A cysteine, the first of the pair in the Cys-x-x-Cys motif typical of thioredoxins, lay in the site that a nanobody (VHH) covered on a thioredoxin family protein from Halobacillus. Every structure and every effect on binding described here was predicted by computation, and none was measured.

Target sequence: MSEVILYVKDNCGLCEEVKDLLSLFEVQVVLVDIESDPALLEKYMLEIPVLKIGEEELDYRKIDYFELMKRLQ

Starting nanobody: AVQLQASGGGFVQPGGSLRLSCAASGFTNDNIVMGWFRQAPGKEREFVSYIDWDKGKTYYEDSVKGRFTISRDNSKNTVYLQMNSLRAEDTATYYCAARDMGGRLRYSSAYWGQGTQVTVSS

At the start, the binder's CDR3 lay against target Cys12 and reached across Leu14, Leu46 and Tyr60. CDR1 met target Asn11, CDR2 faced Asn11 and Glu35, and framework aromatics covered target Glu42, Met45 and Leu46. Each step made replacements in the template, meaning the best design so far.

## Step 1: V33Y and Y59K

Binder Val33 in CDR1 grazed target Lys9, while Tyr59 in CDR2 rested on target Glu35 and Leu41. With V33Y and Y59K, the design ranked about level with the template, which was kept. Tyr33 met target Met45 and hydrogen-bonded to its backbone, Lys59 retained the tyrosine's partners, and binder Lys57 gained salt bridges to target Asp10 and Glu35. The added contacts brought no evident benefit.

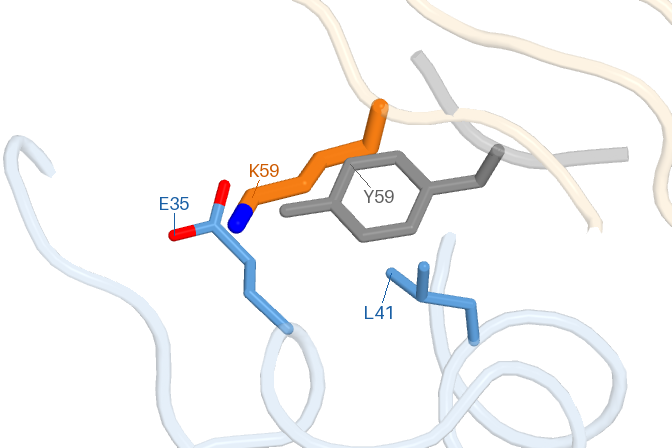
Y59K beside target Glu35 and Leu41, with the old side chain gray, the new one orange and target residues blue. Dashes in these pictures mark polar contacts in a single prediction; the description keeps to bonds found in a majority of the models.

## Step 2: R99G and S108Y

In CDR3, R99G removed an arginine that hydrogen-bonded to the backbone of target Leu46 and Ile48 and lay against Leu46 and Tyr60, while S108Y replaced a serine touching Tyr60. The variant ranked higher and became the template. Gly99 made little contact, but Tyr108 packed against target Leu14, Leu46 and Tyr60 and took over the hydrogen bond to Leu46. An aromatic ring probably suited this apolar patch better than a charged group, and removing the arginine may have made room for it.

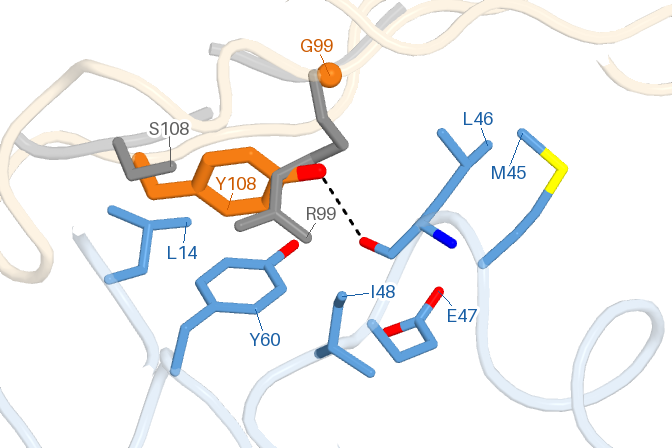
R99G and S108Y among target Leu14, Leu46, Ile48 and Tyr60.

## Step 3: M101T and G103R

Binder Met101 in CDR3 nestled against target Lys9, Cys12 and Ile48 and shared a backbone hydrogen bond with Gly13, whereas binder Gly103 only brushed target Leu14. Together, M101T and G103R ranked far lower. No reliable pose emerged. A short, branched threonine may have failed to fill the methionine's space, although the arginine could also have interfered.

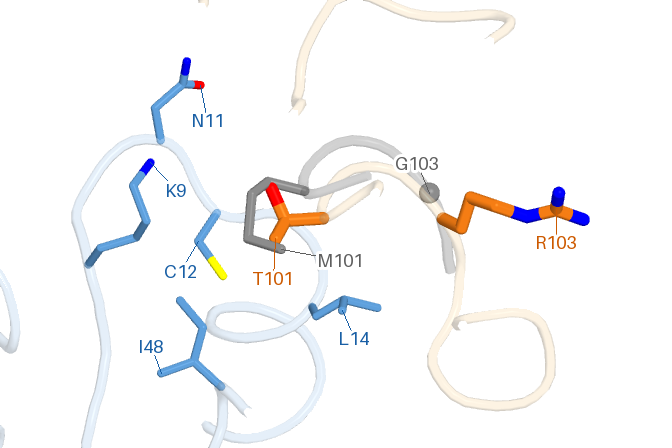
M101T and G103R near target Lys9, Cys12, Leu14 and Ile48.

## Step 4: D100M and M101W

M101W enlarged the same residue beside target Cys12, and D100M replaced its neighbour, which scarcely reached target Leu14. This pair ranked far below the template. The complex could not be placed with confidence, perhaps because tryptophan was too bulky or because Asp100 had helped shape the binder's loop.

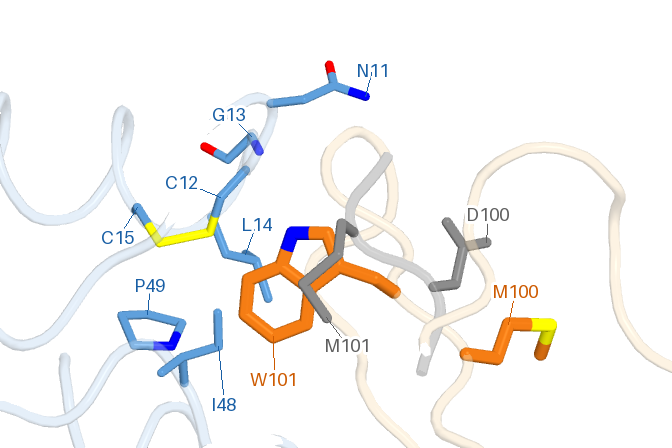
D100M and M101W near target Cys12, Gly13, Leu14 and Ile48.

## Step 5: K57T and Y108A

K57T removed a CDR2 lysine salt-bridged to target Glu35, and Y108A removed the ring lying on target Leu14, Leu46 and Tyr60. The design ranked lower. Thr57 and Ala108 hardly reached the target, and binder Leu105 lost contact with target Pro49 and Ile63. Since binder Lys55 took up a salt bridge to Glu35, the missing ring seemed the likelier cost.

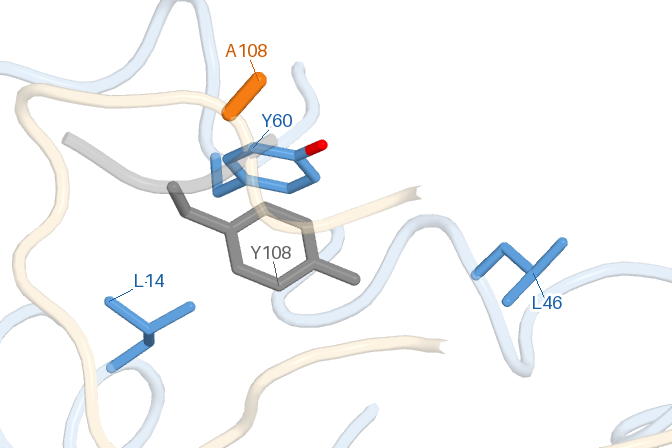
Y108A against target Leu14, Leu46 and Tyr60.

## Step 6: G35A and L105F

Binder Leu105 in CDR3 sat among target Val18, Pro49, Tyr60 and Ile63, its backbone hydrogen-bonded to Glu17, while Gly35 in CDR1 just reached target Met45. Combining G35A with L105F gave a design that ranked far lower. Its pose was uncertain, and either the larger ring or the added methyl group could have crowded a close fit.

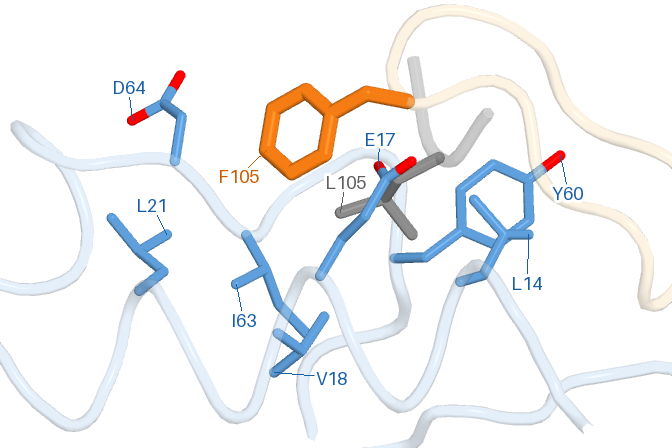
L105F among target Leu14, Glu17, Val18, Tyr60 and Ile63.

## Step 7: N31T and M101Q

N31T replaced a CDR1 asparagine that hydrogen-bonded to the backbone of target Asn11, and M101Q replaced the methionine on target Cys12 and Ile48. The result ranked far lower and lacked a dependable pose. Glutamine is close to methionine in length, so its polarity may have been the difficulty, though the CDR1 change could have contributed.

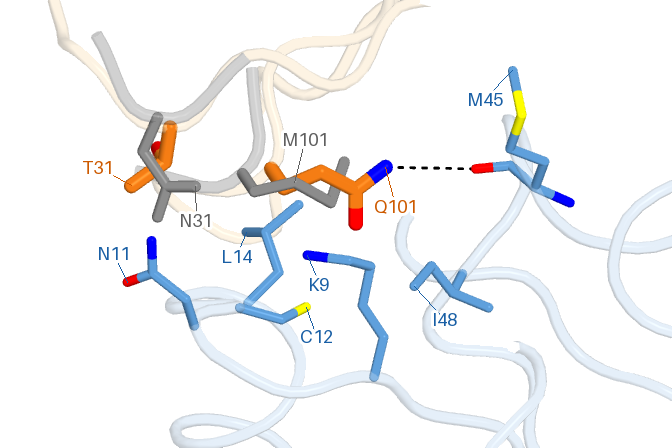
N31T and M101Q beside target Lys9, Asn11, Cys12 and Ile48.

## Step 8: D100P and L105M

Binder Asp100 lay at the fringe of target Leu14, and Leu105 occupied the apolar patch around target Val18. With D100P and L105M, the nanobody ranked far lower. No clear binding mode was predicted. Proline may have bent CDR3 unfavorably, or methionine may have matched the patch less well than branched leucine.

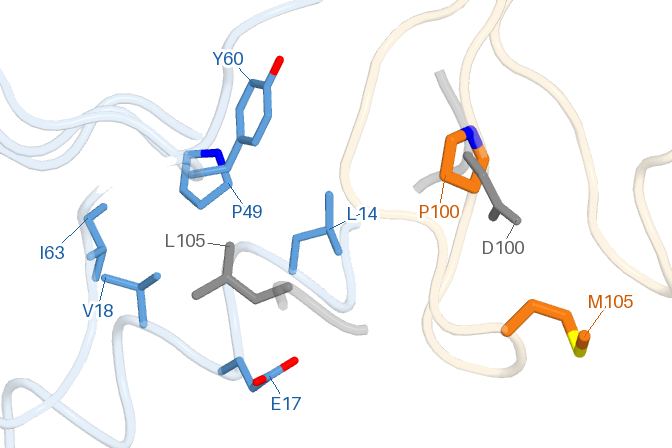
D100P and L105M laid onto the template's pose, near target Leu14, Val18, Pro49 and Tyr60.

## Step 9: V33Q and A110I

V33Q altered a valine now resting on target Lys9, and A110I enlarged a CDR3 alanine on target Leu46. The variant ranked lower. Gln33 kept its partner and Ile110 also reached target Tyr60, but binder Trp112 lost target Leu46, and Met101 exchanged its contact with target Lys9 for one with Leu46. The larger side chains possibly displaced well-seated neighbours.

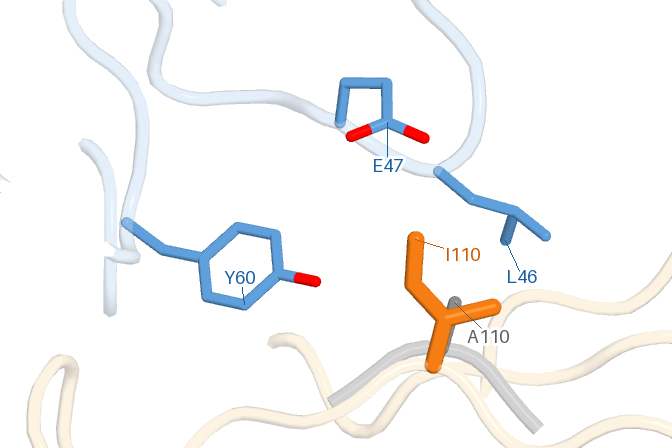
A110I beside target Leu46, Glu47 and Tyr60.

## Step 10: K57T and G103V

K57T again removed the lysine paired with target Glu35, this time alongside G103V, at the glycine skimming target Leu14. This design ranked higher, and both replacements were carried forward. Thr57 had no lasting contact, and Val103 only brushed target Gly13 and Leu14. Elsewhere, binder Asn31 gained a hydrogen bond to target Asn11, and binder Phe47 reached target Pro38. The binder may have settled differently, but the replaced residues' own contacts did not explain the gain.

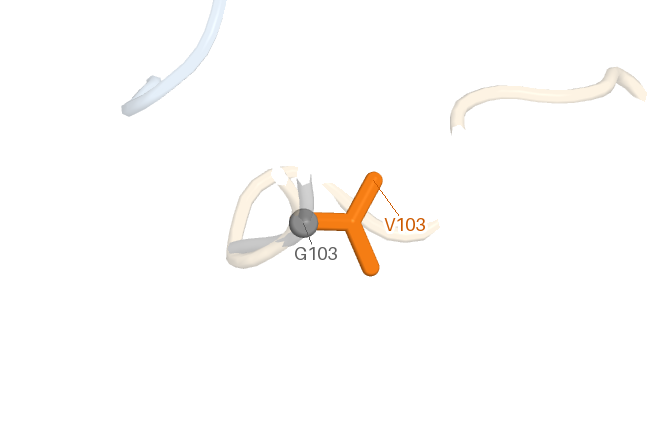
G103V, with no target residue near enough to be drawn.

## Step 11: M101G and Y108A

M101G stripped away the side chain beside target Cys12 and Ile48, and Y108A took the ring off target Leu14, Leu46 and Tyr60. Against the new template, the pair ranked far lower. The pose became unreliable, plausibly because both hydrophobic patches were left uncovered at once.

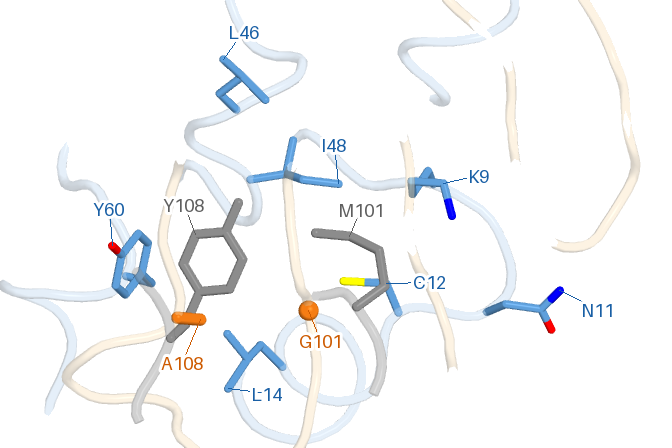
M101G and Y108A with target Cys12, Leu14, Leu46, Ile48 and Tyr60.

## Step 12: V103P and Y108A

Y108A, removing the same ring from target Leu46 and Tyr60, was next paired with V103P, at the valine bordering target Gly13 and Leu14. The design ranked far lower and had no trustworthy pose. It differed from the step 5 variant, which had kept its pose, only by proline instead of glycine at position 103. Proline therefore probably restricted the loop unfavorably, at least when the tyrosine was absent.

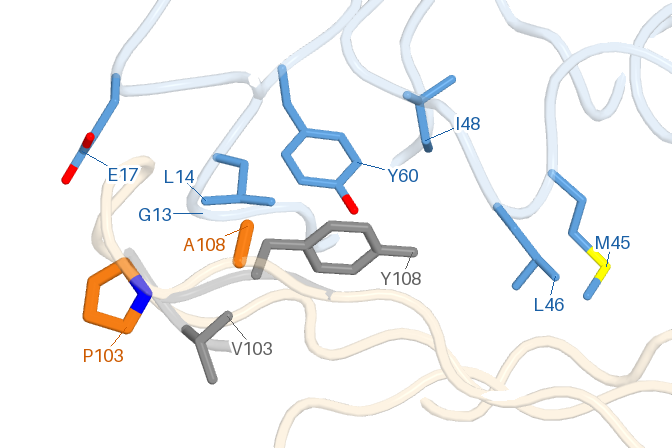
V103P and Y108A near target Gly13, Leu14, Leu46 and Tyr60.

## Step 13: A98Q and L105T

Binder Ala98 in CDR3 made marginal contact with target Leu46, while Leu105 now lay against target Leu14, Val18, Pro49 and Tyr60. A98Q with L105T ranked far lower, leaving the pose in doubt. Threonine may have been too small and polar for the patch, or glutamine too large for the base of the loop.

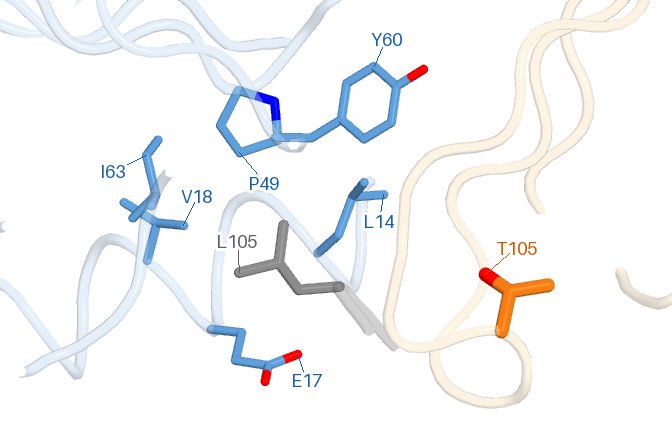
L105T laid onto the template's pose, among target Leu14, Val18, Pro49 and Tyr60.

## Step 14: R104Y and L105M

R104Y replaced a CDR3 arginine salt-bridged to target Glu17, and L105M again changed the leucine on target Val18. The variant ranked far lower, and no convincing complex was predicted. Losing the charge pair may have mattered, but every variant lacking Leu105 had fared alike, suggesting a need for leucine's shape.

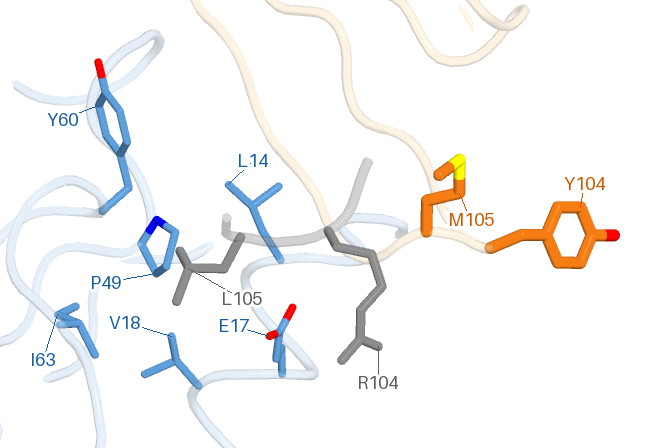
R104Y and L105M laid onto the template's pose, beside target Glu17, Val18 and Tyr60.

## Step 15: N31T and A97W

Binder Asn31 hydrogen-bonded to the backbone and side chain of target Asn11, and Ala97, at the start of CDR3, lightly touched target Leu46. After N31T and A97W, the design ranked far lower. Its placement was unresolved. Tryptophan could have crowded target Met45 and Leu46, although the loss of the asparagine could not be excluded as the cause.

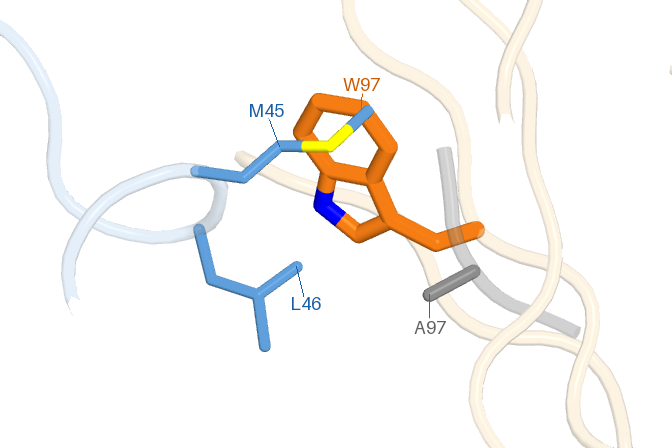
A97W beside target Met45 and Leu46.

## Step 16: Y59R and S109E

Y59R replaced the tyrosine that lay on target Glu35 and Leu41 and hydrogen-bonded to the Glu35 backbone, while S109E changed a CDR3 serine grazing target Tyr60. The pair ranked higher and was adopted into the template. Arg59 kept the hydrogen bond and the Leu41 contact, Glu109 found no steady partner, and the backbone of binder Phe47 gained a hydrogen bond to target Glu42. Arginine may have suited this acidic surface, but neither replacement was tested alone, and lysine at this position had accompanied no gain in step 1.

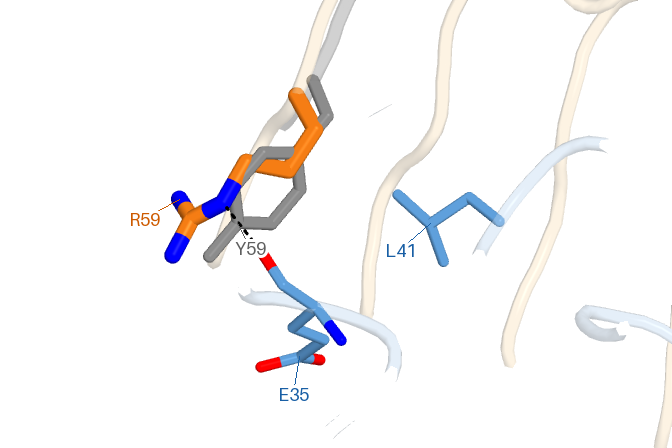
Y59R beside target Glu35 and Leu41.

## Step 17: R59Y and M101A

R59Y reverted the arginine at target Glu35 and Leu41, and M101A shortened the methionine lying on target Lys9, Cys12, Leu14 and Ile48. The design ranked far lower and yielded no credible pose. Because earlier templates had accommodated Tyr59, the loss of the methionine was the more probable cause.

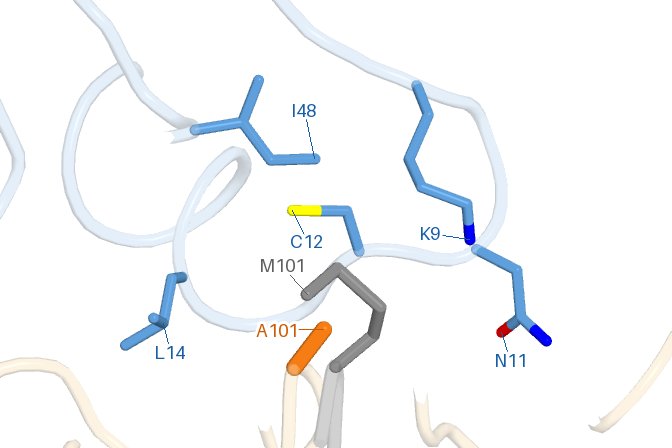
M101A near target Lys9, Cys12, Leu14 and Ile48.

## Step 18: R59Y and A110P

The same reversion beside target Glu35 and Leu41, R59Y, was combined with A110P, at the alanine on target Leu46. This variant ranked lower. Tyr59 resumed its former contacts and Pro110 touched target Leu46 and Tyr60, but binder Phe47 lost target Pro38, and binder Ala97 lost target Leu46. Either the missing arginine or a stiffer CDR3 could have been responsible.

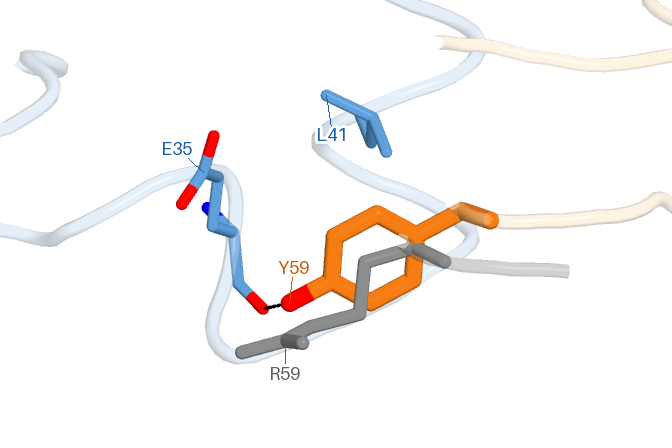
R59Y against target Glu35 and Leu41.

## The design and its target

The best design was the template from step 16, which carried K57T, Y59R, R99G, G103V, S108Y and S109E. It ranked far higher than the starting nanobody, and its interface was predicted with confidence.

Final sequence: AVQLQASGGGFVQPGGSLRLSCAASGFTNDNIVMGWFRQAPGKEREFVSYIDWDKGTTRYEDSVKGRFTISRDNSKNTVYLQMNSLRAEDTATYYCAAGDMGVRLRYYEAYWGQGTQVTVSS

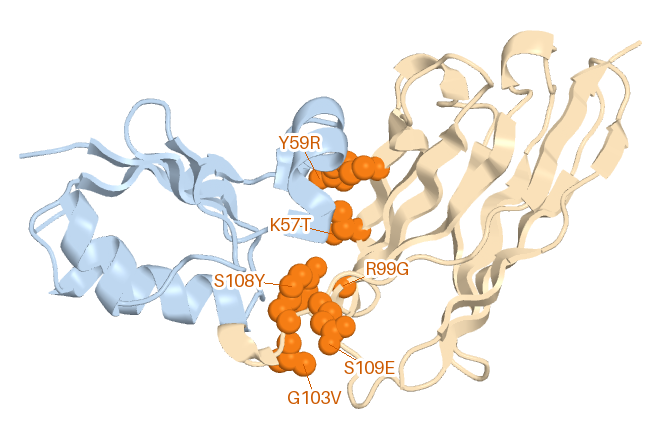
The whole final complex, with the target pale blue, the binder pale orange and side chains that differ from the start as orange spheres.

The predictions favored a CDR3 with closely fitted hydrophobic side chains: a slender methionine at 101 against target Cys12 and Ile48, a leucine at 105 on target Val18 and Pro49, and a tyrosine at 108 spanning target Leu14, Leu46 and Tyr60, accompanied by glycine at 99. Framework Phe37, Phe47 and Trp112 and CDR2 Tyr50, none of which was varied, extended the packing over the target surface from Pro38 to Leu46.

Around this core, the favored design placed polar groups. Binder Asn31 and Asp54 hydrogen-bonded to target Asn11, and binder Arg59 to the backbone of target Glu35. Salt bridges joined binder Asp52 to target Lys9, Lys55 to target Asp10 and Glu35, and Arg104 to target Glu17.

The predictions disfavored designs that replaced binder Met101, Leu105, Tyr108 or Asn31, put proline into CDR3, or enlarged the small residues at 35, 97, 98 and 110. Because replacements came in pairs, these warnings were firmest at 101, 105 and 108, where designs that gave up the methionine, leucine or tyrosine repeatedly ranked lower, whatever the accompanying change.